# Reading a minibinder's interface with a YqcC-like domain

The surface this binder covers is a patchwork of helices and loops, with hydrophobic side chains flanked by charged ones. It belongs to a YqcC-like domain-containing protein from Gammaproteobacteria.

Target sequence: MADINQRALALMGQIEMEMRLHRLWADTAPSDQALASVEPFAVDTLSFEQWVQFIYLPKLKVMLTLGQAPSNVCVCPMAEESWRHHGERLNPLLDLVADLDELLSGKRVRE

Starting minibinder, 90 residues: SIEKELKRIDKIIDKHADEDKDNFKKGRKPSGQRLGVLLLGNAAPGQMSKEQQELAKAPKSPKEQKKWLKTLKAYLRKFLLALLKKNLAQ

The two are predicted to dock like this:
């Protein structure tokens, strides 16, 4: 339980590092209005990487800190479609997203 | 392809429905509920779409969870279709 939280936080840090390596990590936050989009994953106002950086990871960190780790997380399919145009360069990042899904849900959906 | 990812989402949702049957029987929280919280972003309650309002609910029975999972599936499909449209506009 604490082990799962520590492992999830480590994966989140590795996801940030891979996003930085591939220039997917922004220095400036989107507007509050963009973050408040009612569309799925803020697809109308954010790139998928902005959604990961400014919504997904912060909310997940809060949930883990509160002992309320989500179950059955399945973000990887959306990441795969959103980042398909990068080709195979992002496979290490996608593997980390899948590892995080698997850790929290007990099931890997990538491959 | 979008069709492949939609099939994967269907399988994931079906798994959640199966697990939730057991979860409700054992008094545990539904498997997909906290995923919904992550997906809602920062929209204020009065600003939320109908889909987001349904996803924010805490279903209390297998019947309510089935409706909740149907809404989640539609929400995820909406994303993938919007993403396809966005990619084709380039």
């Amino acid at each position: 339980m604490a082990d799962i939280n520590q492992r999830a936080l480590a994966l989140m840090g590795q996801i940030e590092m891979e996003m930085r390596l591939h220039r997917l990590w922004a220095d400036t936050a989107p507007s509050d209005q963009a973050l408040a989009s009612v569309e799925p994953f803020a697809v109308d106002t954010l790139s998928f990487e902005q959604w990961v950086q400014f919504i997904y990871l912060p909310k997940l960190k809060v949930m883990l800190t509160l002992g309320q780790a989500p179950s059955n997380v399945c973000v990887c399919p959306m990441a795969e479609e959103s980042w398909r145009h990068h080709g195979e360069r992002l496979n290490p990042l996608l593997d980390l997203v899948a590892d995080l899904d698997e850790l929290l849900s007990g099931k890997r959906v990538r491959e | 392809s979008i069709e492949k990812e939609l099939k994967r989402i269907d399988k994931i949702i079906d798994k959640h429905a199966d697990e939730d049957k057991d979860n409700f029987k054992k008094g545990r929280k539904p498997s997909g509920q906290r995923l919904g919280v992550l997906l809602l972003g920062n929209a204020a309650p009065g600003q939320m779409s109908k889909e987001q309002q349904e996803l924010a609910k805490a279903p209390k029975s297998p019947k309510e969870q089935k409706k909740w999972l149907k809404t989640l599936k539609a929400y995820l499909r909406k994303f993938l279709l919007a993403l396809l449209k966005k990619n084709l506009a380039q």

All structures and outcomes here are computed predictions, untested by experiment. Each design mutates the current lead, the best binder so far, beginning with the starting sequence.

## Helix 2 and its neighbours

Problem: Q33E changes binder Gln33, which has no steady target contact. Is it a predicted improvement?

Solution: No, it is on par, and is not kept. Glu33 also lacks a steady partner, which may explain the tolerance.

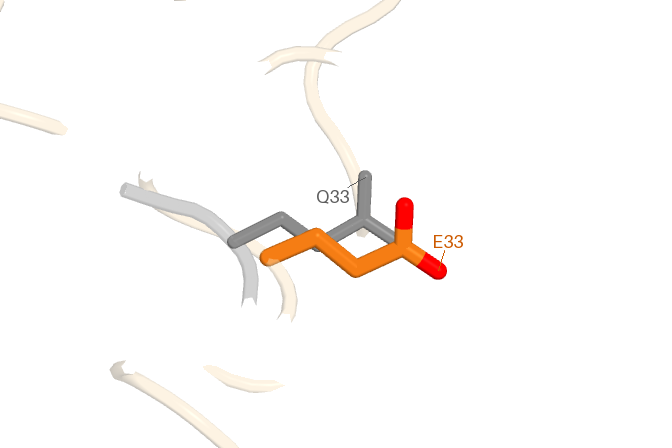
Q33E, with the old side chain gray and the new orange; target residues, blue elsewhere, are too distant to draw. Only one of the repeated predictions is pictured each time, with dashes for its possible hydrogen bonds; the text counts only contacts that most of the models share.

Problem: Binder Leu39 touches target Phe41 and Trp51, and Leu83 touches target Glu81 and Ser82. Does L39M+L83F reduce predicted binding?

Solution: Yes, sharply. The binder cannot be placed reliably. Either replacement may fit poorly where leucine sat.

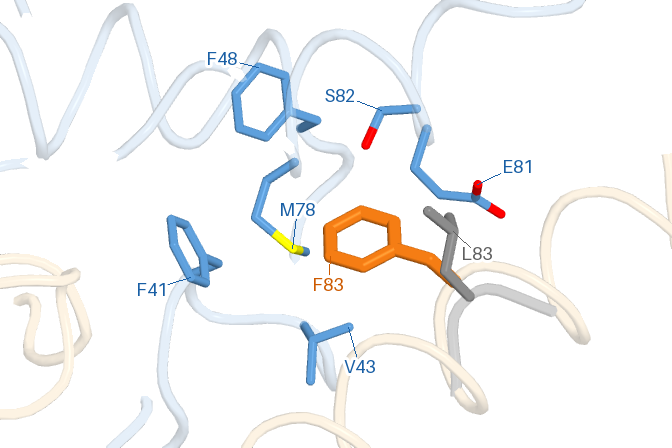
L83F near target Phe48, Glu81 and Ser82.

Problem: Binder Arg8 pairs with target Glu80, Arg34 meets target Gln68 and Pro70, and Leu38 meets target Tyr56 and Leu60. Claim: R8E+R34I+L38K binds better. Agree or disagree?

Solution: Disagree; predicted binding is far worse, with no dependable geometry. Glu8 may repel target Glu80, and Lys38 may bury a charge.

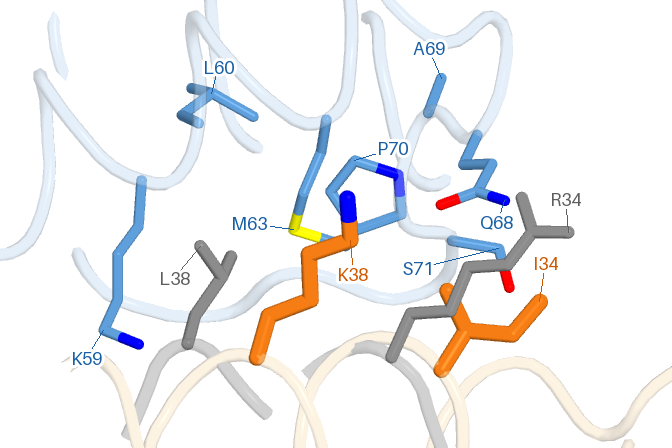
L38K+R34I overlaid on the lead's pose, near target Leu60, Met63 and Pro70.

Problem: Binder Ser1 hydrogen-bonds to target Glu81, Arg8 pairs with target Glu80, and Leu35 covers target Val73. Which way does S1V+R8K+L35R shift affinity?

Solution: Downward, the prediction says, and placement is uncertain. Arginine may suit the nonpolar valine poorly, though its effect is not isolated.

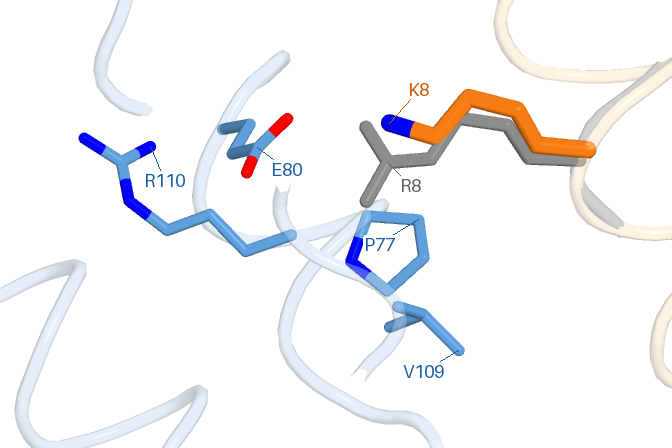
R8K overlaid on the lead's pose, near target Glu80 and Val109.

Problem: Binder Glu19, Leu39 and Ala82 contact target Asn72, Trp51 and Val43, respectively. After E19Q+L39M+A82L, does the binder attach better?

Solution: No, it is expected to attach less well, in no clear arrangement. L39M recurs in a losing design, making it suspect without proving it responsible.

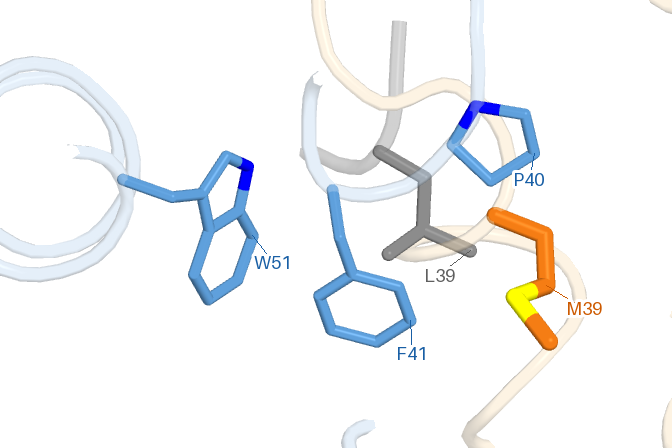
L39M near target Pro40, Phe41 and Trp51.

## Contacts with the target's loops

Problem: Binder His16 hydrogen-bonds to target Asn72, Leu38 meets target Tyr56, and Ser49 touches target Val38. What verdict would you give H16I+L38A+S49P?

Solution: Unfavourable; predicted binding falls and the pose is unresolved. Lost hydrogen bonds, reduced packing or a proline-constrained loop could contribute.

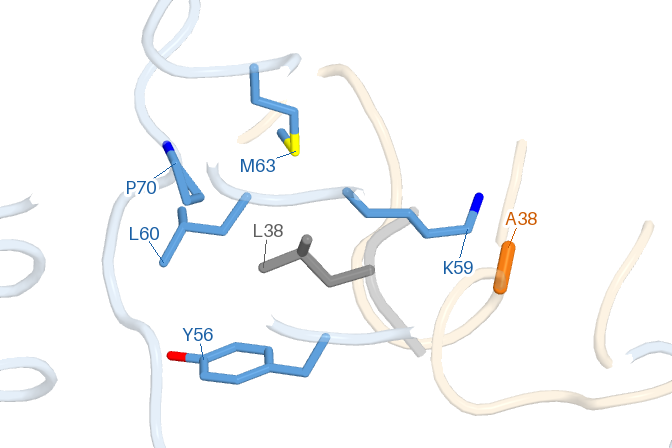
L38A overlaid on the lead's pose, near target Tyr56 and Leu60.

Problem: Binder Lys86 hydrogen-bonds to the backbone of target Val43. Is K86I an improvement?

Solution: No, it is a large predicted step backward, without a reliable pose. Isoleucine's side chain cannot donate that bond, so this single mutation suggests the polar contact matters.

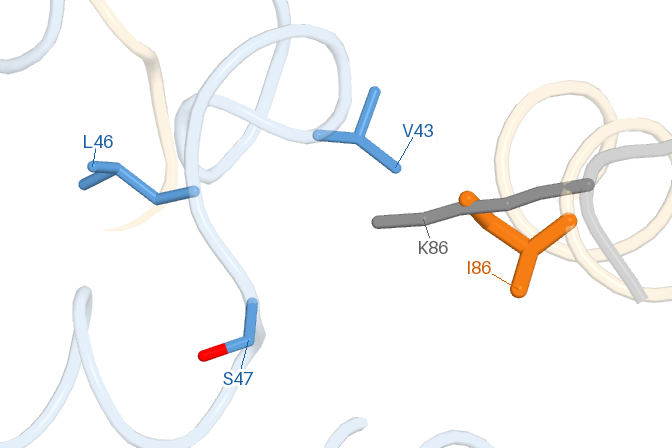
K86I overlaid on the lead's pose, near target Val43 and Leu46.

Problem: Binder Arg8, Leu38 and Gln52 contact target Glu80, Tyr56 and Val38, respectively. Does R8E+L38M+Q52K reduce binding?

Solution: Yes, predicted binding drops steeply, and new contacts cannot be assigned. Charge reversal beside target Glu80 is again one possible cause.

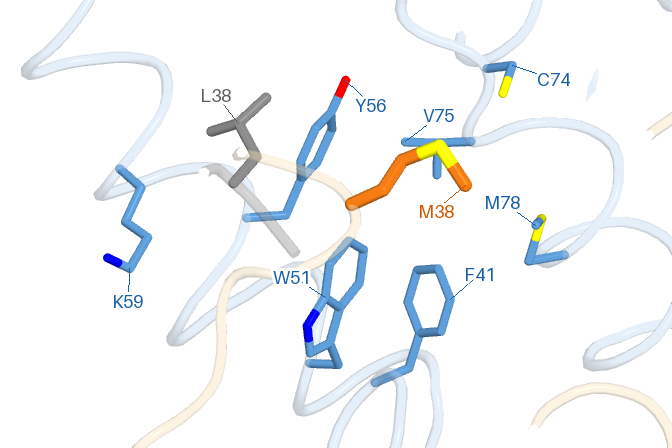
L38M overlaid on the lead's pose, near target Phe41, Trp51 and Tyr56.

Problem: Binder Gln52 rests against target Val38. Claim: Q52Y makes a better binder. Agree or disagree?

Solution: Disagree; it is predicted to bind worse, with uncertain placement. The ring may be too bulky beside this target loop.

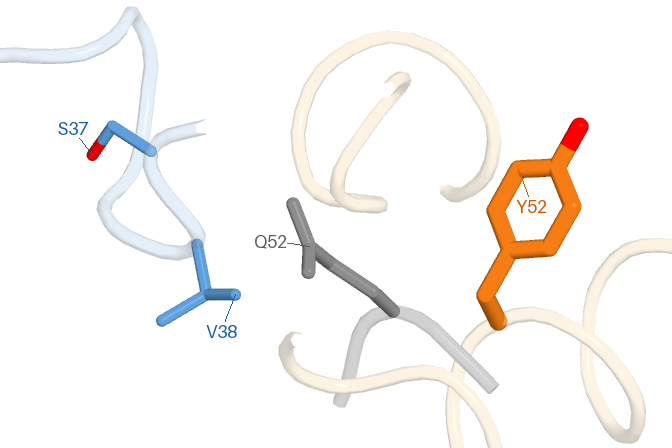
Q52Y overlaid on the lead's pose, near target Ser37 and Val38.

Problem: Binder His16 bonds to target Asn72, and Leu35 covers target Val73. Predict how H16N+L35K shifts affinity.

Solution: Far downward in the model, with no trustworthy pose. As with L35R, charge at a hydrophobic contact may be costly. The starting design remains the current lead.

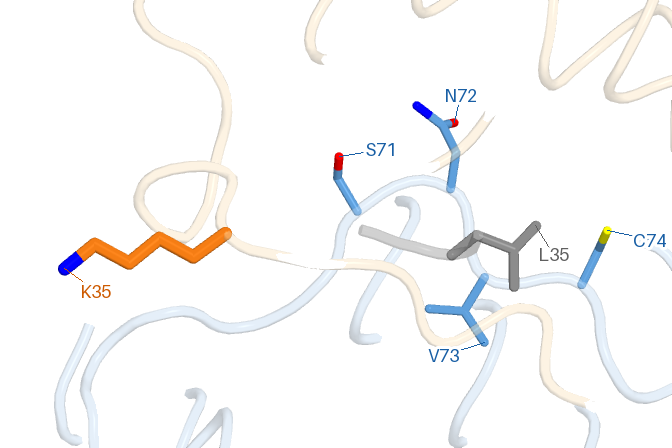
L35K overlaid on the lead's pose, near target Asn72 and Val73.

Problem: Binder Lys29 and Asn87 lack steady contacts, while Arg34 touches target Met63 and Pro70 and bonds to the nearby backbone. After K29I+R34A+N87R, does the binder attach better?

Solution: Yes, predicted attachment improves, and this becomes the current lead. Ala34 sits against target Pro70, while Ile29 and Arg87 graze target Ser71 and Glu81. A smaller residue at 34 may let helix 2 settle differently, but no mutation is isolated.

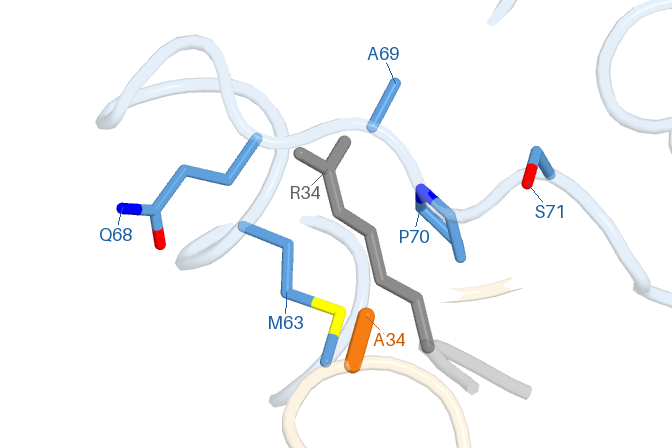
R34A near target Met63, Gln68 and Pro70.

Problem: Binder Asp20, in helix 1, only brushes target Asn72. What is your verdict on D20V?

Solution: Favourable; predicted binding rises and the mutation is kept. Val20 packs against target Asn72, plausibly because valine sheds water more easily than charged aspartate.

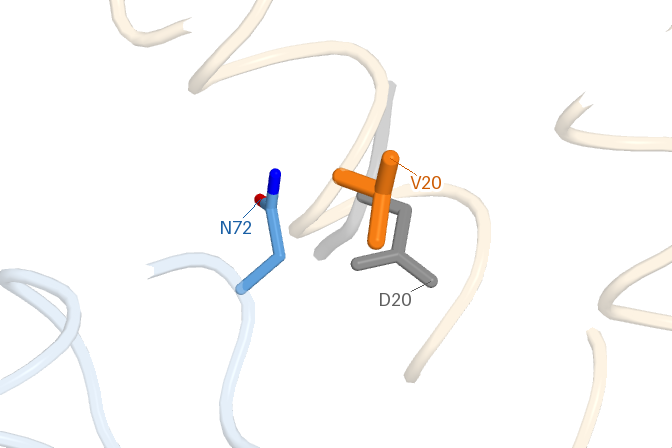
D20V beside target Asn72.

## The hydrophobic centre and its charged rim

Problem: Binder Gln52 and Arg87 bond to the target backbone at Val38 and Glu81, and Leu83 touches target Glu81 and Ser82. Is Q52H+L83Q+R87K an improvement?

Solution: No, it is a predicted step backward. Gln83 hydrogen-bonds to target Ser82 and Lys87 forms a salt bridge with target Glu81, but His52 lacks the backbone bond. The new polar contacts may not repay that loss and the removal of leucine.

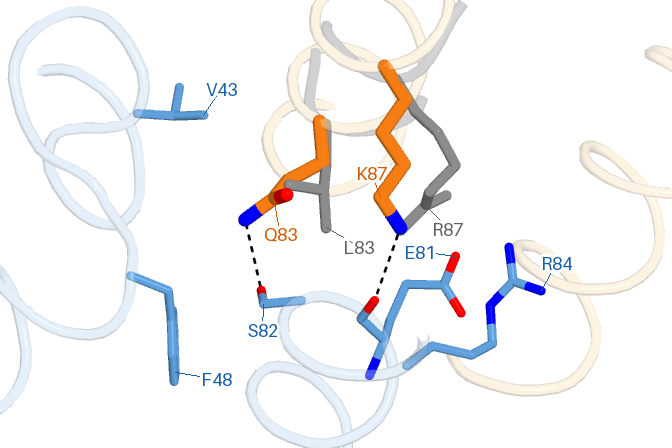
L83Q+R87K near target Glu81, Ser82 and Arg84.

Problem: Binder Glu5 pairs with target Arg84, His16 now touches target Cys74, and Leu38 meets target Tyr56, Pro70 and Val73. Does E5Q+H16V+L38Y reduce binding?

Solution: No, predicted binding increases, and all three carry forward. Gln5 has no steady partner, Val16 touches target Cys74 and Pro77, and Tyr38 reaches target Phe41, Val73 and Val75. Better hydrophobic packing may outweigh the lost salt bridge.

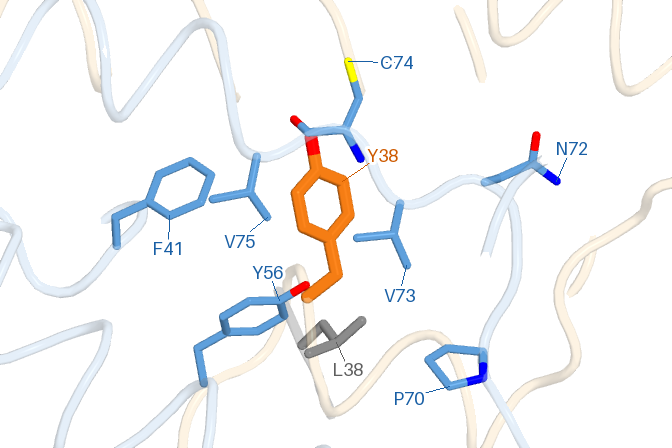
L38Y near target Phe41, Val73 and Val75.

Problem: Binder Gln33 touches target Met63 and bonds to target Gln68, Asn42 grazes target Lys59 and its surroundings, and Leu80 covers target Met78 and Glu81. Claim: Q33L+N42L+L80N binds better. Agree or disagree?

Solution: Disagree; predicted binding is far worse. Leu33 retains target Met63 without the hydrogen bond, while Leu42 and Asn80 only skim target Lys59 and Glu81. Losing leucine's packing at 80 is one plausible cause.

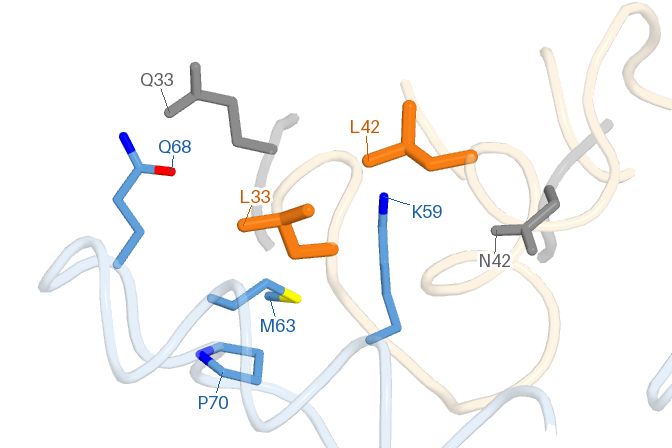
Q33L+N42L near target Lys59, Met63 and Gln68, with the old binder overlaid on the new pose.

Problem: Binder Arg8 now pairs with target Glu81 while lying against positively charged target Arg84. Which way does R8H shift affinity?

Solution: Neither; predicted affinity is about unchanged, so the lead stands. His8 hydrogen-bonds to and packs against target Glu81. Reduced repulsion may offset the lost salt bridge.

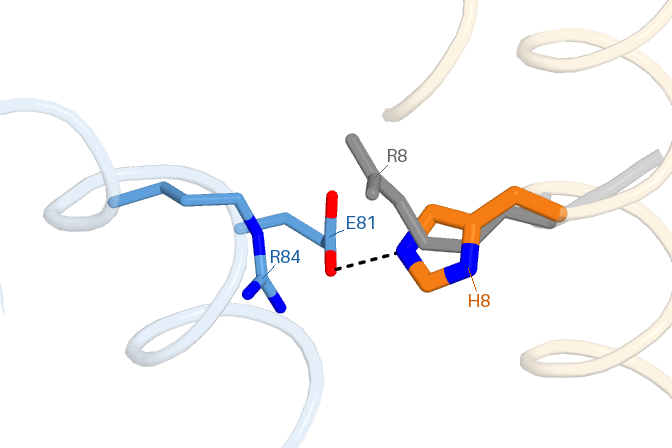
R8H near target Glu81 and Arg84.

Problem: Binder Arg8 and Glu19 form salt bridges with target Glu81 and Lys107, respectively. After R8K+E19V, does the binder attach better?

Solution: Yes, it is expected to, and becomes the current lead. Lys8 keeps its bridge, while Val19 and binder Asp22 pack against target Lys107. Valine may suit that lysine's hydrocarbon stem, although either mutation could be responsible.

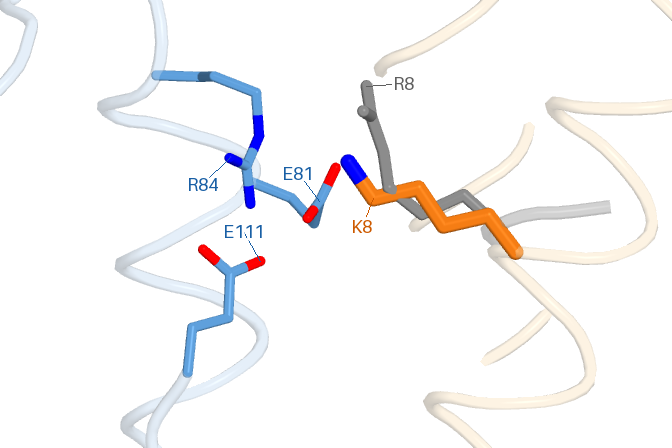
R8K near target Glu81, Arg84 and Glu111.

Problem: Binder Tyr75, in helix 4, lies against target Pro40. What verdict does Y75M earn?

Solution: Neutral; predicted binding is about flat, and tyrosine stays. Met75 covers the same proline, suggesting that this contact needs no aromatic ring.

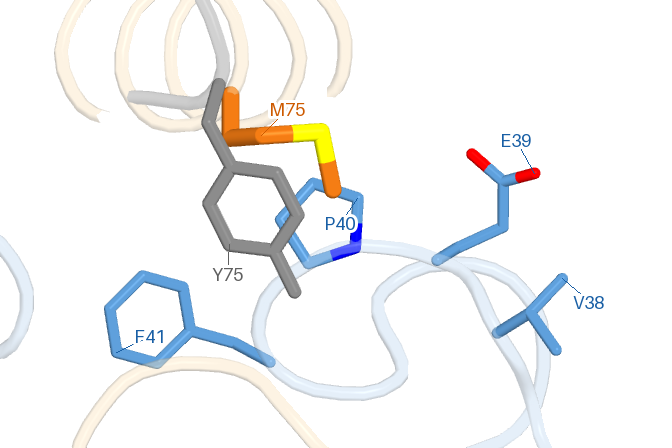
Y75M near target Pro40 and Phe41.

## The whole interface

The best design carries K29I+R34A+N87R, D20V, E5Q+H16V+L38Y and R8K+E19V. It is predicted to bind far better than the start, with a confidently modelled interface.

Final sequence: SIEKQLKKIDKIIDKVADVVKDNFKKGRIPSGQALGVYLLGNAAPGQMSKEQQELAKAPKSPKEQKKWLKTLKAYLRKFLLALLKKRLAQ

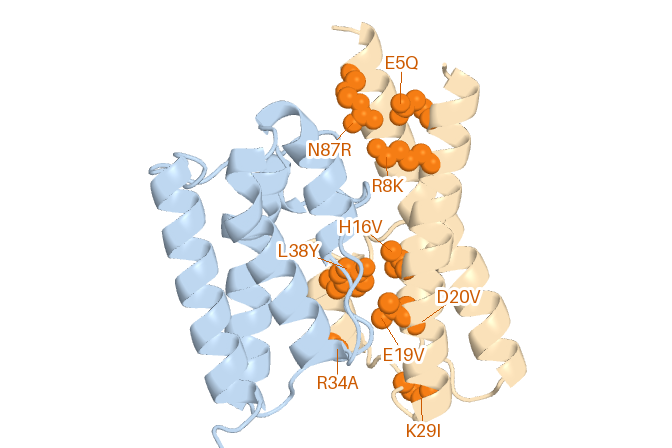
The final complex, with the target pale blue, the binder pale orange and mutated side chains as orange spheres.

The predictions favor a hydrophobic centre. Binder Leu76 and Phe79 cover target Phe41 and Met78, with binder leucines 80 and 83 alongside. Helix 2 supplies small Ala34 against target Pro70, Val37 against target Tyr56 and Leu60, and aromatic Tyr38 against target Phe41 and Val73. Along helix 1, valines at 16, 19 and 20 are favored, though only D20V is assessed alone.

At the rim, the predictions favor binder Gln52 and Lys86, which hydrogen-bond to the target backbone, and a side chain at 8 that can bond with target Glu81. They argue against tyrosine at 52 and isoleucine at 86. With less certainty, because the mutations come in groups, they also disfavor an acid at binder position 8, positive charge at 35 or 38, methionine at 39, and polar replacements at 80 and 83.